Scientist: The surface our nanobody covers is a largely helical patch on the core-binding domain of tyrosine recombinase XerC 1 from Ralstonia nicotianae.

The target is: APPHPQIGAYLDALKFERKLSQHTLASYARELAVLQQLGARFAAGIDLMRLQPHHIRRMMAQLHGGGLSGRSIARALSAWRGWYQWLA

The starting binder is: DVQLVESGGGLVQPGGSLRLSCAASGFTFSDYAMGWFRQAPGKEREFIGAIISINGRTFYAVSVKGRFTISRDNSKNTLYLQMNSLRPEDTAVYYCAASNQGYISSESYIDYWGQGTLVTVSS

A model of the two together, with the target as the first chain:
């Protein structure tokens, strides 16, 4: 699926404002793609722009249940938080 | 029918300023990220900056950061580029661009282009 338009805008902003390496940008893109994939698994279609804390807790549980380490989950949360802070 | 029409280009001395405008019609302007590109003679078109629809944030290529400012007026469906401290290397045709696909800095994600306006910076 194509990336969410506002995720694309954020990755562009990171590229031009923070001069991050291609490796770092790719890591953010992967973590935000996971967020988009997890959101698509919710019934009734979830608005990524309006997630609540309980949605995030459920997504973390799904990642843990799928075998991701605590470190990998923390990395994902850090990337997701950055996006939401940029949106505000 | 979609149109993006740039204006405000012209001849200016180094150190001078110009303001470009891009009048938009045929789409819901407030839903689109808007950006500016430029193409110098014999070179590829390059991204110079954008303004995002949802939060109004702007970002710029390093070559223009601090000298150029992008703004938009959704009530007039108009995008602006304020160019200050102009240099001869800023000489180019400047293009307005619109996207609701994200990645406004990539030409493959641009939905609509303007025709361009020429800016010449010369003593």
């Amino acid at each position: 699926a194509p990336p969410h338009p506002q995720i694309g805008a954020y990755l562009d902003a990171l590229k031009f404002e923070r001069k991050l390496s291609q490796h770092t940008l790719a890591s953010y893109a992967r973590e935000l793609a996971v967020l988009q994939q997890l959101g698509a698994r919710f019934a009734a279609g979830i608005d990524l722009m309006r997630l609540q804390p309980h949605h995030i807790r459920r997504m973390m549980a799904q990642l843990h249940g799928g075998g991701l380490s605590g470190r990998s989950i923390a990395r994902a949360l850090s990337a997701w938080r950055g996006w939401y802070q940029w949106l505000a | 029918d979609v149109q993006l029409v740039e204006s405000g280009g012209g001849l200016v001395q180094p150190g001078g300023s110009l303001r470009l405008s891009c009048a938009a019609s045929g789409f819901t302007f407030s839903d689109y990220a808007m950006g500016w590109f430029r193409q110098a003679p014999g070179k590829e078109r390059e991204f110079i900056g954008a303004i995002i629809s949802i939060n109004g944030r702007t970002f710029y290529a390093v070559s223009v950061k601090g000298r150029f400012t992008i703004s938009r007026d959704n009530s007039k469906n108009t995008l602006y580029l304020q160019m200050n401290s102009l240099r001869p290397e800023d000489t180019a045709v400047y293009y307005c661009a619109a996207s609701n696909q994200g990645y406004i800095s990539s030409e493959s994600y641009i939905d609509y282009w303007g025709q361009g306006t020429l800016v010449t910076v010369s003593s």

Colleague: Numbering runs sequentially along each chain, with no antibody scheme. All structures and effects of edits are computed predictions, not measurements.

Scientist: Binder N55 hydrogen-bonds to the target's W86 backbone, and binder F59 rests against target D12, A13, F16 and E17. Does N55L/F59M improve recognition?

Colleague: No, predicted recognition worsens, and no reliable pose emerges. Leucine's side chain cannot make that hydrogen bond, but either edit could be responsible.

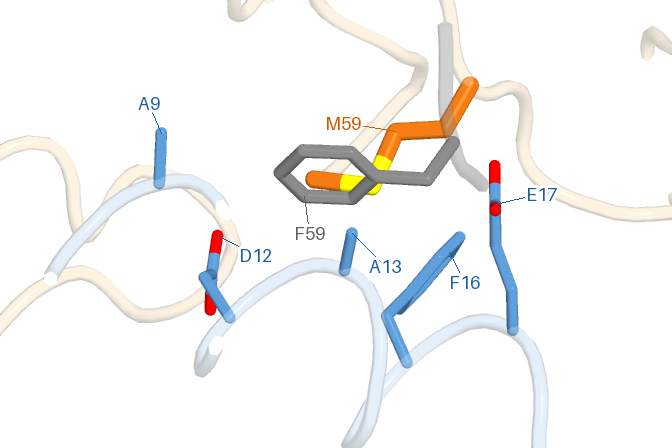
F59M is shown with the old side chain gray, the new one orange, and target A9, D12, A13, F16 and E17 blue. Here and below, any dashes link polar atoms that lie close in one sampled model; the text counts only contacts that most of the models share.

Scientist: Binder A33, in CDR1, has no consistent target contact. Does A33H disrupt association?

Colleague: No, predicted association is promoted, and this becomes the baseline. Histidine hydrogen-bonds to the target's P5 backbone and meets its A9, probably bridging a gap alanine leaves open.

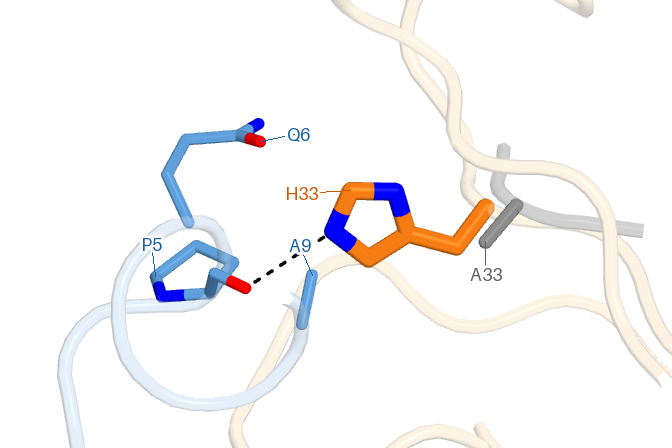
A33H is shown with target P5, Q6 and A9.

Scientist: In CDR3, Y103 covers target P3, G8, L11 and D12, while Y109 touches target P2. Which way does binding move with Y103L/Y109L?

Colleague: Sharply downward in the prediction, with no dependable pose. Leucine may replace one or both broad rings poorly.

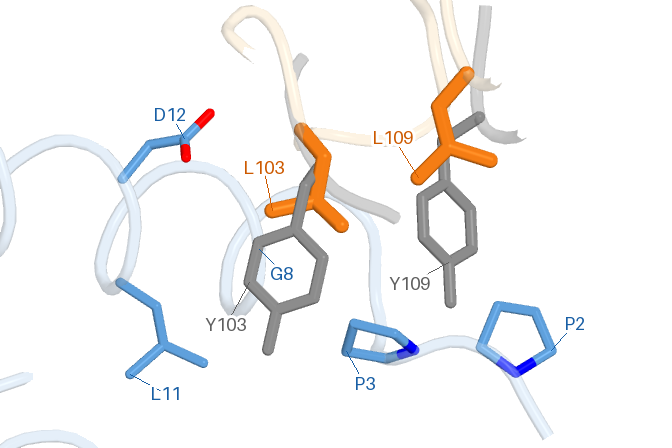
Y103L/Y109L is shown with target P2, P3, G8, L11 and D12.

Scientist: Would Y109F alone, at that contact with target P2, hurt the grip?

Colleague: No, binding is expected to hold steady. Phenylalanine keeps the contact, suggesting the hydroxyl is dispensable. The baseline retains tyrosine.

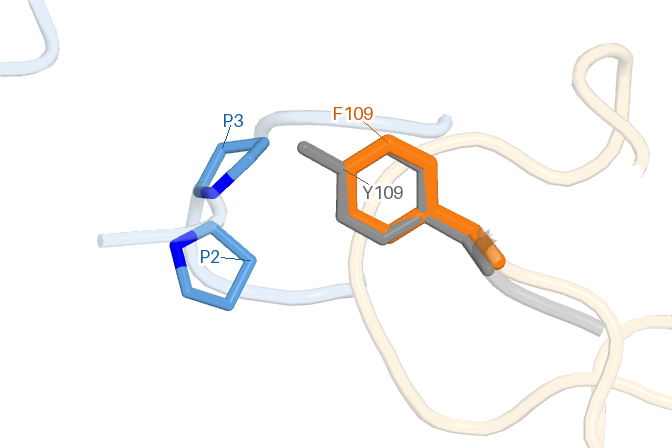
Y109F is shown with target P2 and P3.

Scientist: Binder H33 engages target P5 and A9, while binder Q101 only grazes that proline. Does H33I/Q101K improve recognition?

Colleague: No, predicted recognition is about the same, so neither is kept. Both new residues only brush the target. The backbone bond disappears, as does binder I52's packing against target A9, so these contacts seem dispensable here or somehow compensated.

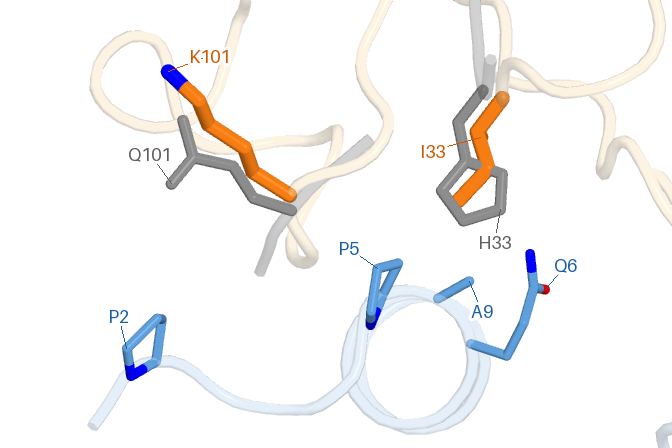
H33I/Q101K is shown with target P2, P5, Q6 and A9.

Scientist: Binder S105 hydrogen-bonds to target D12 through both backbone and side chain, and touches target F16. Does S105R disrupt association?

Colleague: Yes, severely, according to the prediction. Arginine keeps the backbone bond, forms a salt bridge with target D12 and reaches target K15. Serine's short hydroxyl probably fits this aspartate better than a long, charged chain does.

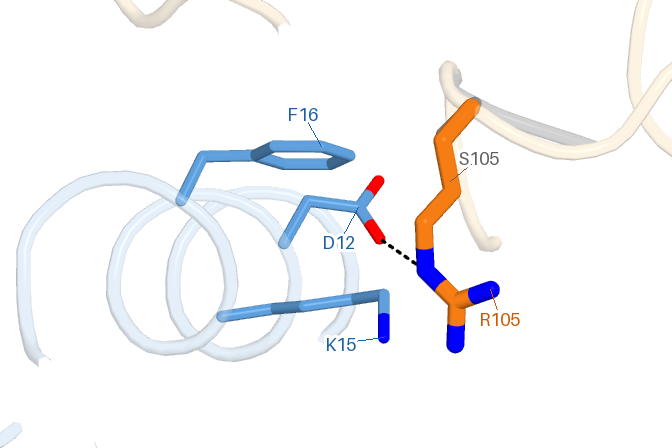
S105R is shown with target D12, K15 and F16.

Scientist: In CDR2, I52 sits against target A9 and W86, and I54 against target Q6 and M49. Where does binding go with I52V/I54V?

Colleague: Predicted binding moves upward, and both valines join the baseline. They keep the same partners with one carbon fewer each, perhaps letting the loop settle more comfortably. Neither can be credited separately.

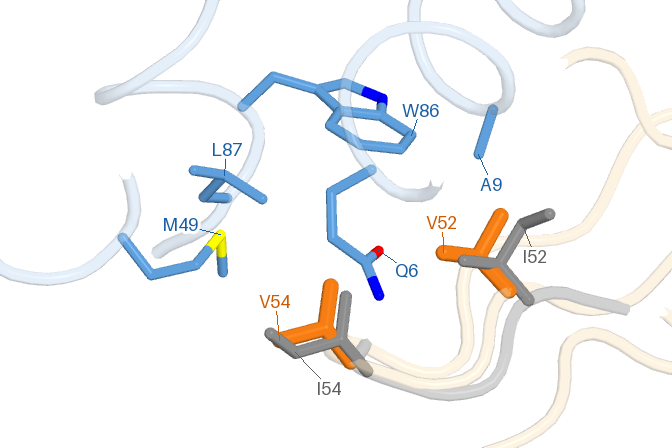
I52V/I54V is shown with target Q6, A9, M49, W86 and L87.

Scientist: Binder G102 skims target P3, H4, P5, G8 and A9. Would G102R hurt the grip?

Colleague: Yes, it would greatly weaken predicted binding. Arginine lies against target P2 instead. Glycine probably lets CDR3 approach where a large side chain has no room.

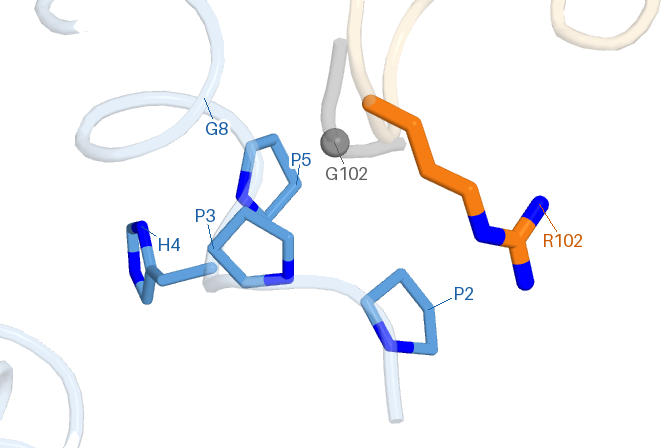
G102R is shown with target P2, P3, H4, P5 and G8.

Scientist: Take that same glycine along with binder V52, which contacts target A9 and W86. Does V52M/G102W improve recognition?

Colleague: No, predicted recognition is far worse, and the binder has no reliable placement. Crowding is plausible at either position.

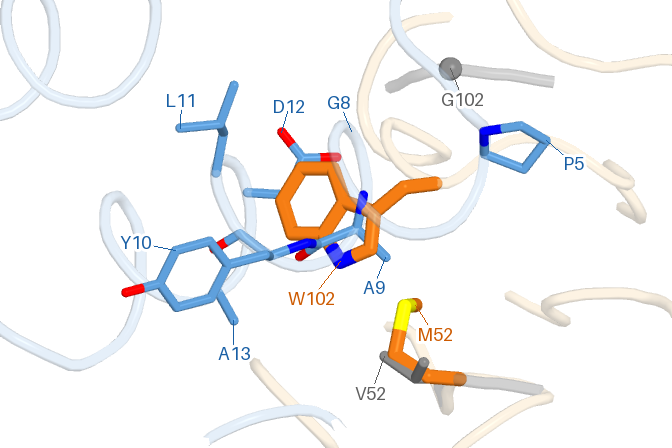
V52M/G102W is laid onto the earlier design's pose, with target P5 and G8 through A13.

Scientist: Binder H33 bonds to the target's P5 backbone and packs against its P5 and A9; binder N100 just brushes that proline. Does H33V/N100F disrupt association?

Colleague: Yes, modelled association is badly disrupted. Both replacements make only glancing contact, and histidine's bond is gone. Binder G102 gains a backbone bond with target A9, but binder Y103 loses its packing against target L11 and D12. CDR3 may be shifting in response to either edit.

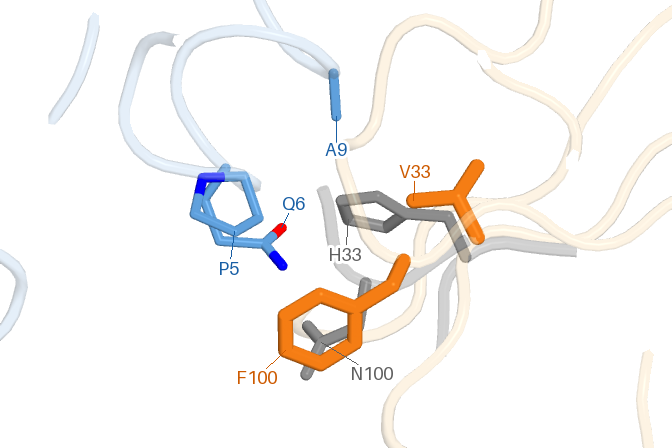
H33V/N100F is shown with target P5, Q6 and A9.

Scientist: Binder S53 hydrogen-bonds to target Q6. Which direction does binding move with S53R?

Colleague: Downward, as computed. Arginine hardly touches that glutamine, and is probably too long to reproduce serine's close bond.

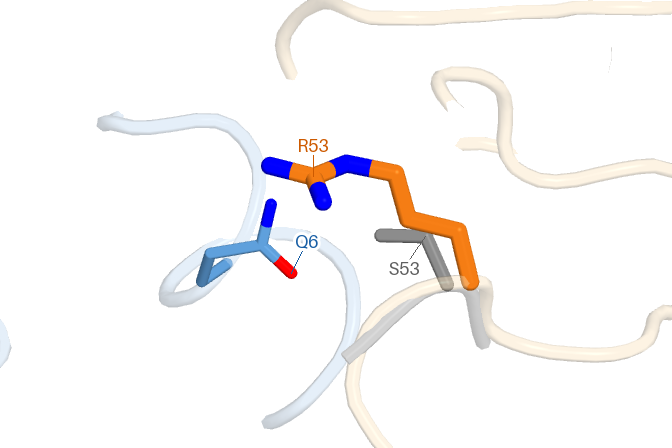
S53R is shown with target Q6.

Scientist: Would V52M by itself, where valine meets target A9 and W86, hurt the grip?

Colleague: Yes, predicted binding weakens greatly. Methionine has the same partners, so contacts alone don't explain it. A compact, branched side chain may fit better.

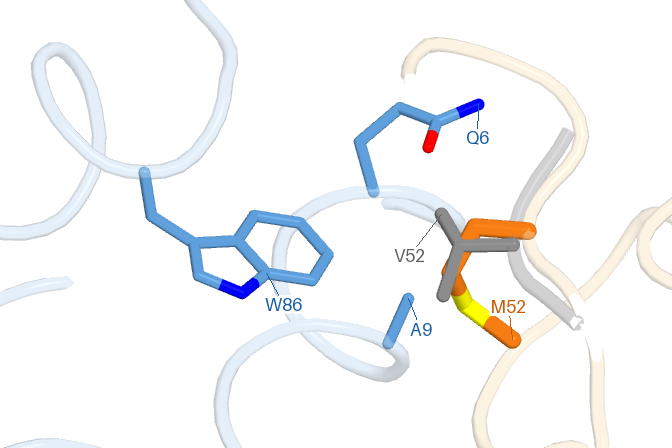
V52M is shown with target Q6, A9 and W86.

Scientist: Does V52F, at that same contact with target A9 and W86, improve recognition?

Colleague: No, predicted recognition falls steeply, with no trustworthy pose. The site seems to accommodate valine or isoleucine, but not longer or bulkier groups.

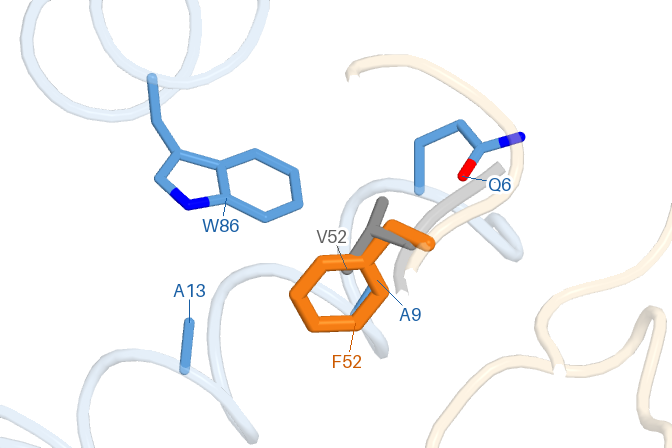
V52F is shown with target Q6, A9, A13 and W86.

Scientist: Binder H33 still engages target P5 and A9, and binder Y103 covers target P3, G8, L11 and D12. Does H33N/Y103N disrupt association?

Colleague: No, predicted association is promoted, making this the baseline. Binder N33 keeps the bond to the target's P5 backbone and adds one to its Q6. Binder N103 touches target G8 and hydrogen-bonds to target D12. Nearby, binder G102 gains a backbone bond with target P3, while binder Q101 and Y109 gain packing against target P2 and P3, respectively. The smaller polar pair may let the loops sit closer, though their contributions aren't separated.

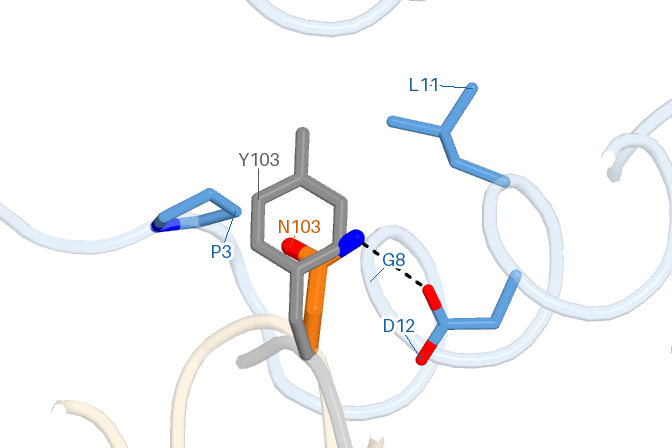
Y103N is shown with target P3, G8, L11 and D12.

Scientist: Binder N55 still bonds to the target's W86 backbone. Which way does binding move with N55M?

Colleague: Downward in the prediction. Methionine touches target A88, and binder R57 gains a bond to that residue's backbone, but these apparently don't repay the loss of asparagine's bond.

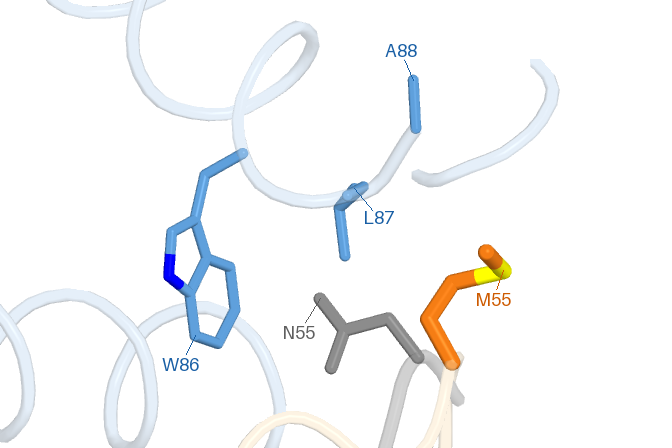
N55M is shown with target W86, L87 and A88.

Scientist: Binder N100 grazes target P5, and binder Y109 rests on target P2 and P3. Would N100T/Y109F hurt the grip?

Colleague: Yes, it is expected to weaken binding. The contacts are unchanged and offer no explanation. Y109F is neutral on an earlier baseline, which casts suspicion on N100T without proving it.

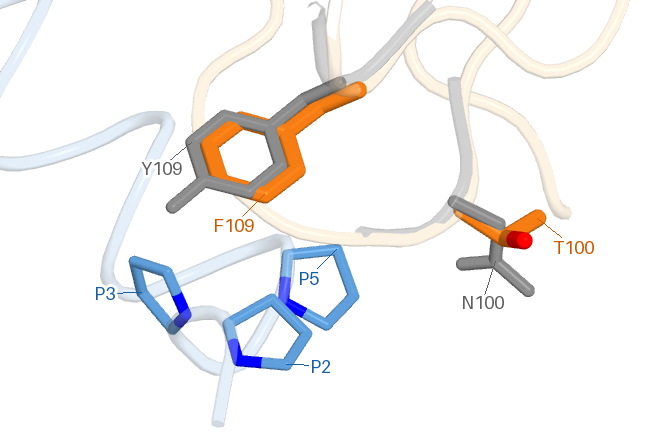
N100T/Y109F is shown with target P2, P3 and P5.

Scientist: Binder F59 lies across target D12, A13, F16 and E17. Does F59M alone improve recognition?

Colleague: No, predicted recognition is essentially unaffected, so phenylalanine stays. Methionine loses target F16 but keeps the other partners, which apparently suffices. That makes N55L the likelier problem in N55L/F59M, although the baselines differ.

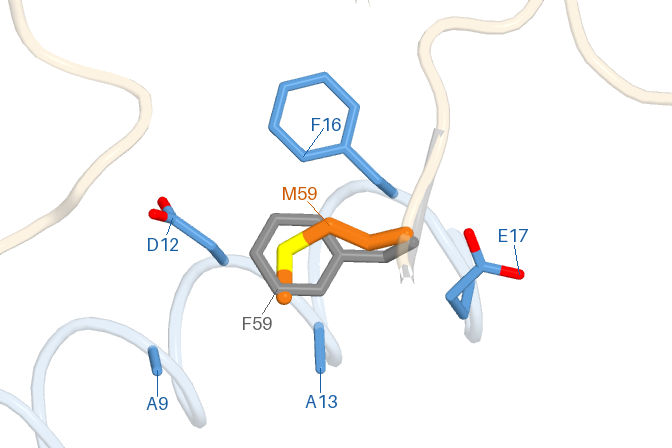
F59M is shown with target A9, D12, A13, F16 and E17.

Scientist: Which design comes out best overall?

Colleague: The one carrying A33N/I52V/I54V/Y103N relative to the start. Its predicted binding is far better, and its interface is modelled with confidence.

Its sequence is: DVQLVESGGGLVQPGGSLRLSCAASGFTFSDYNMGWFRQAPGKEREFIGAIVSVNGRTFYAVSVKGRFTISRDNSKNTLYLQMNSLRPEDTAVYYCAASNQGNISSESYIDYWGQGTLVTVSS

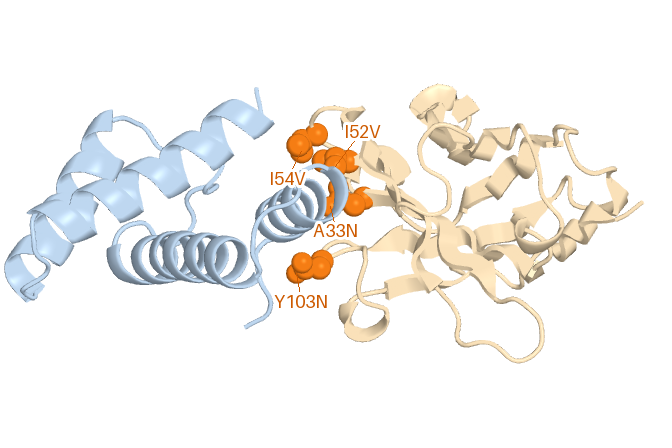
The final complex is shown with the target pale blue, the binder pale orange, and side chains that differ from the start as orange spheres.

Scientist: So what does this target want from a binder?

Colleague: The predictions favor short polar side chains placed to hydrogen-bond. Binder N103 and S105, with the backbone of I104, engage target D12. Binder N33 and S53 meet target Q6, while binder N33 and N55 reach the target backbone at P5 and W86, respectively.

For packing, they favor compact valines at binder 52 and 54, against target A9, W86, Q6 and M49, and glycine at binder 102. Binder 109 accepts tyrosine or phenylalanine beside target P2, and binder 59 accepts phenylalanine or methionine. The binder's R57 holds target W86, and its framework F47, Y60 and K65 contact target F16 or E17, though no edit tests these.

They disfavor bulk at binder 52 and 102, arginine replacing serine at 53 or 105, and hydrophobic replacements at 55. On this surface, close fit appears to matter more than a larger side chain or an added salt bridge.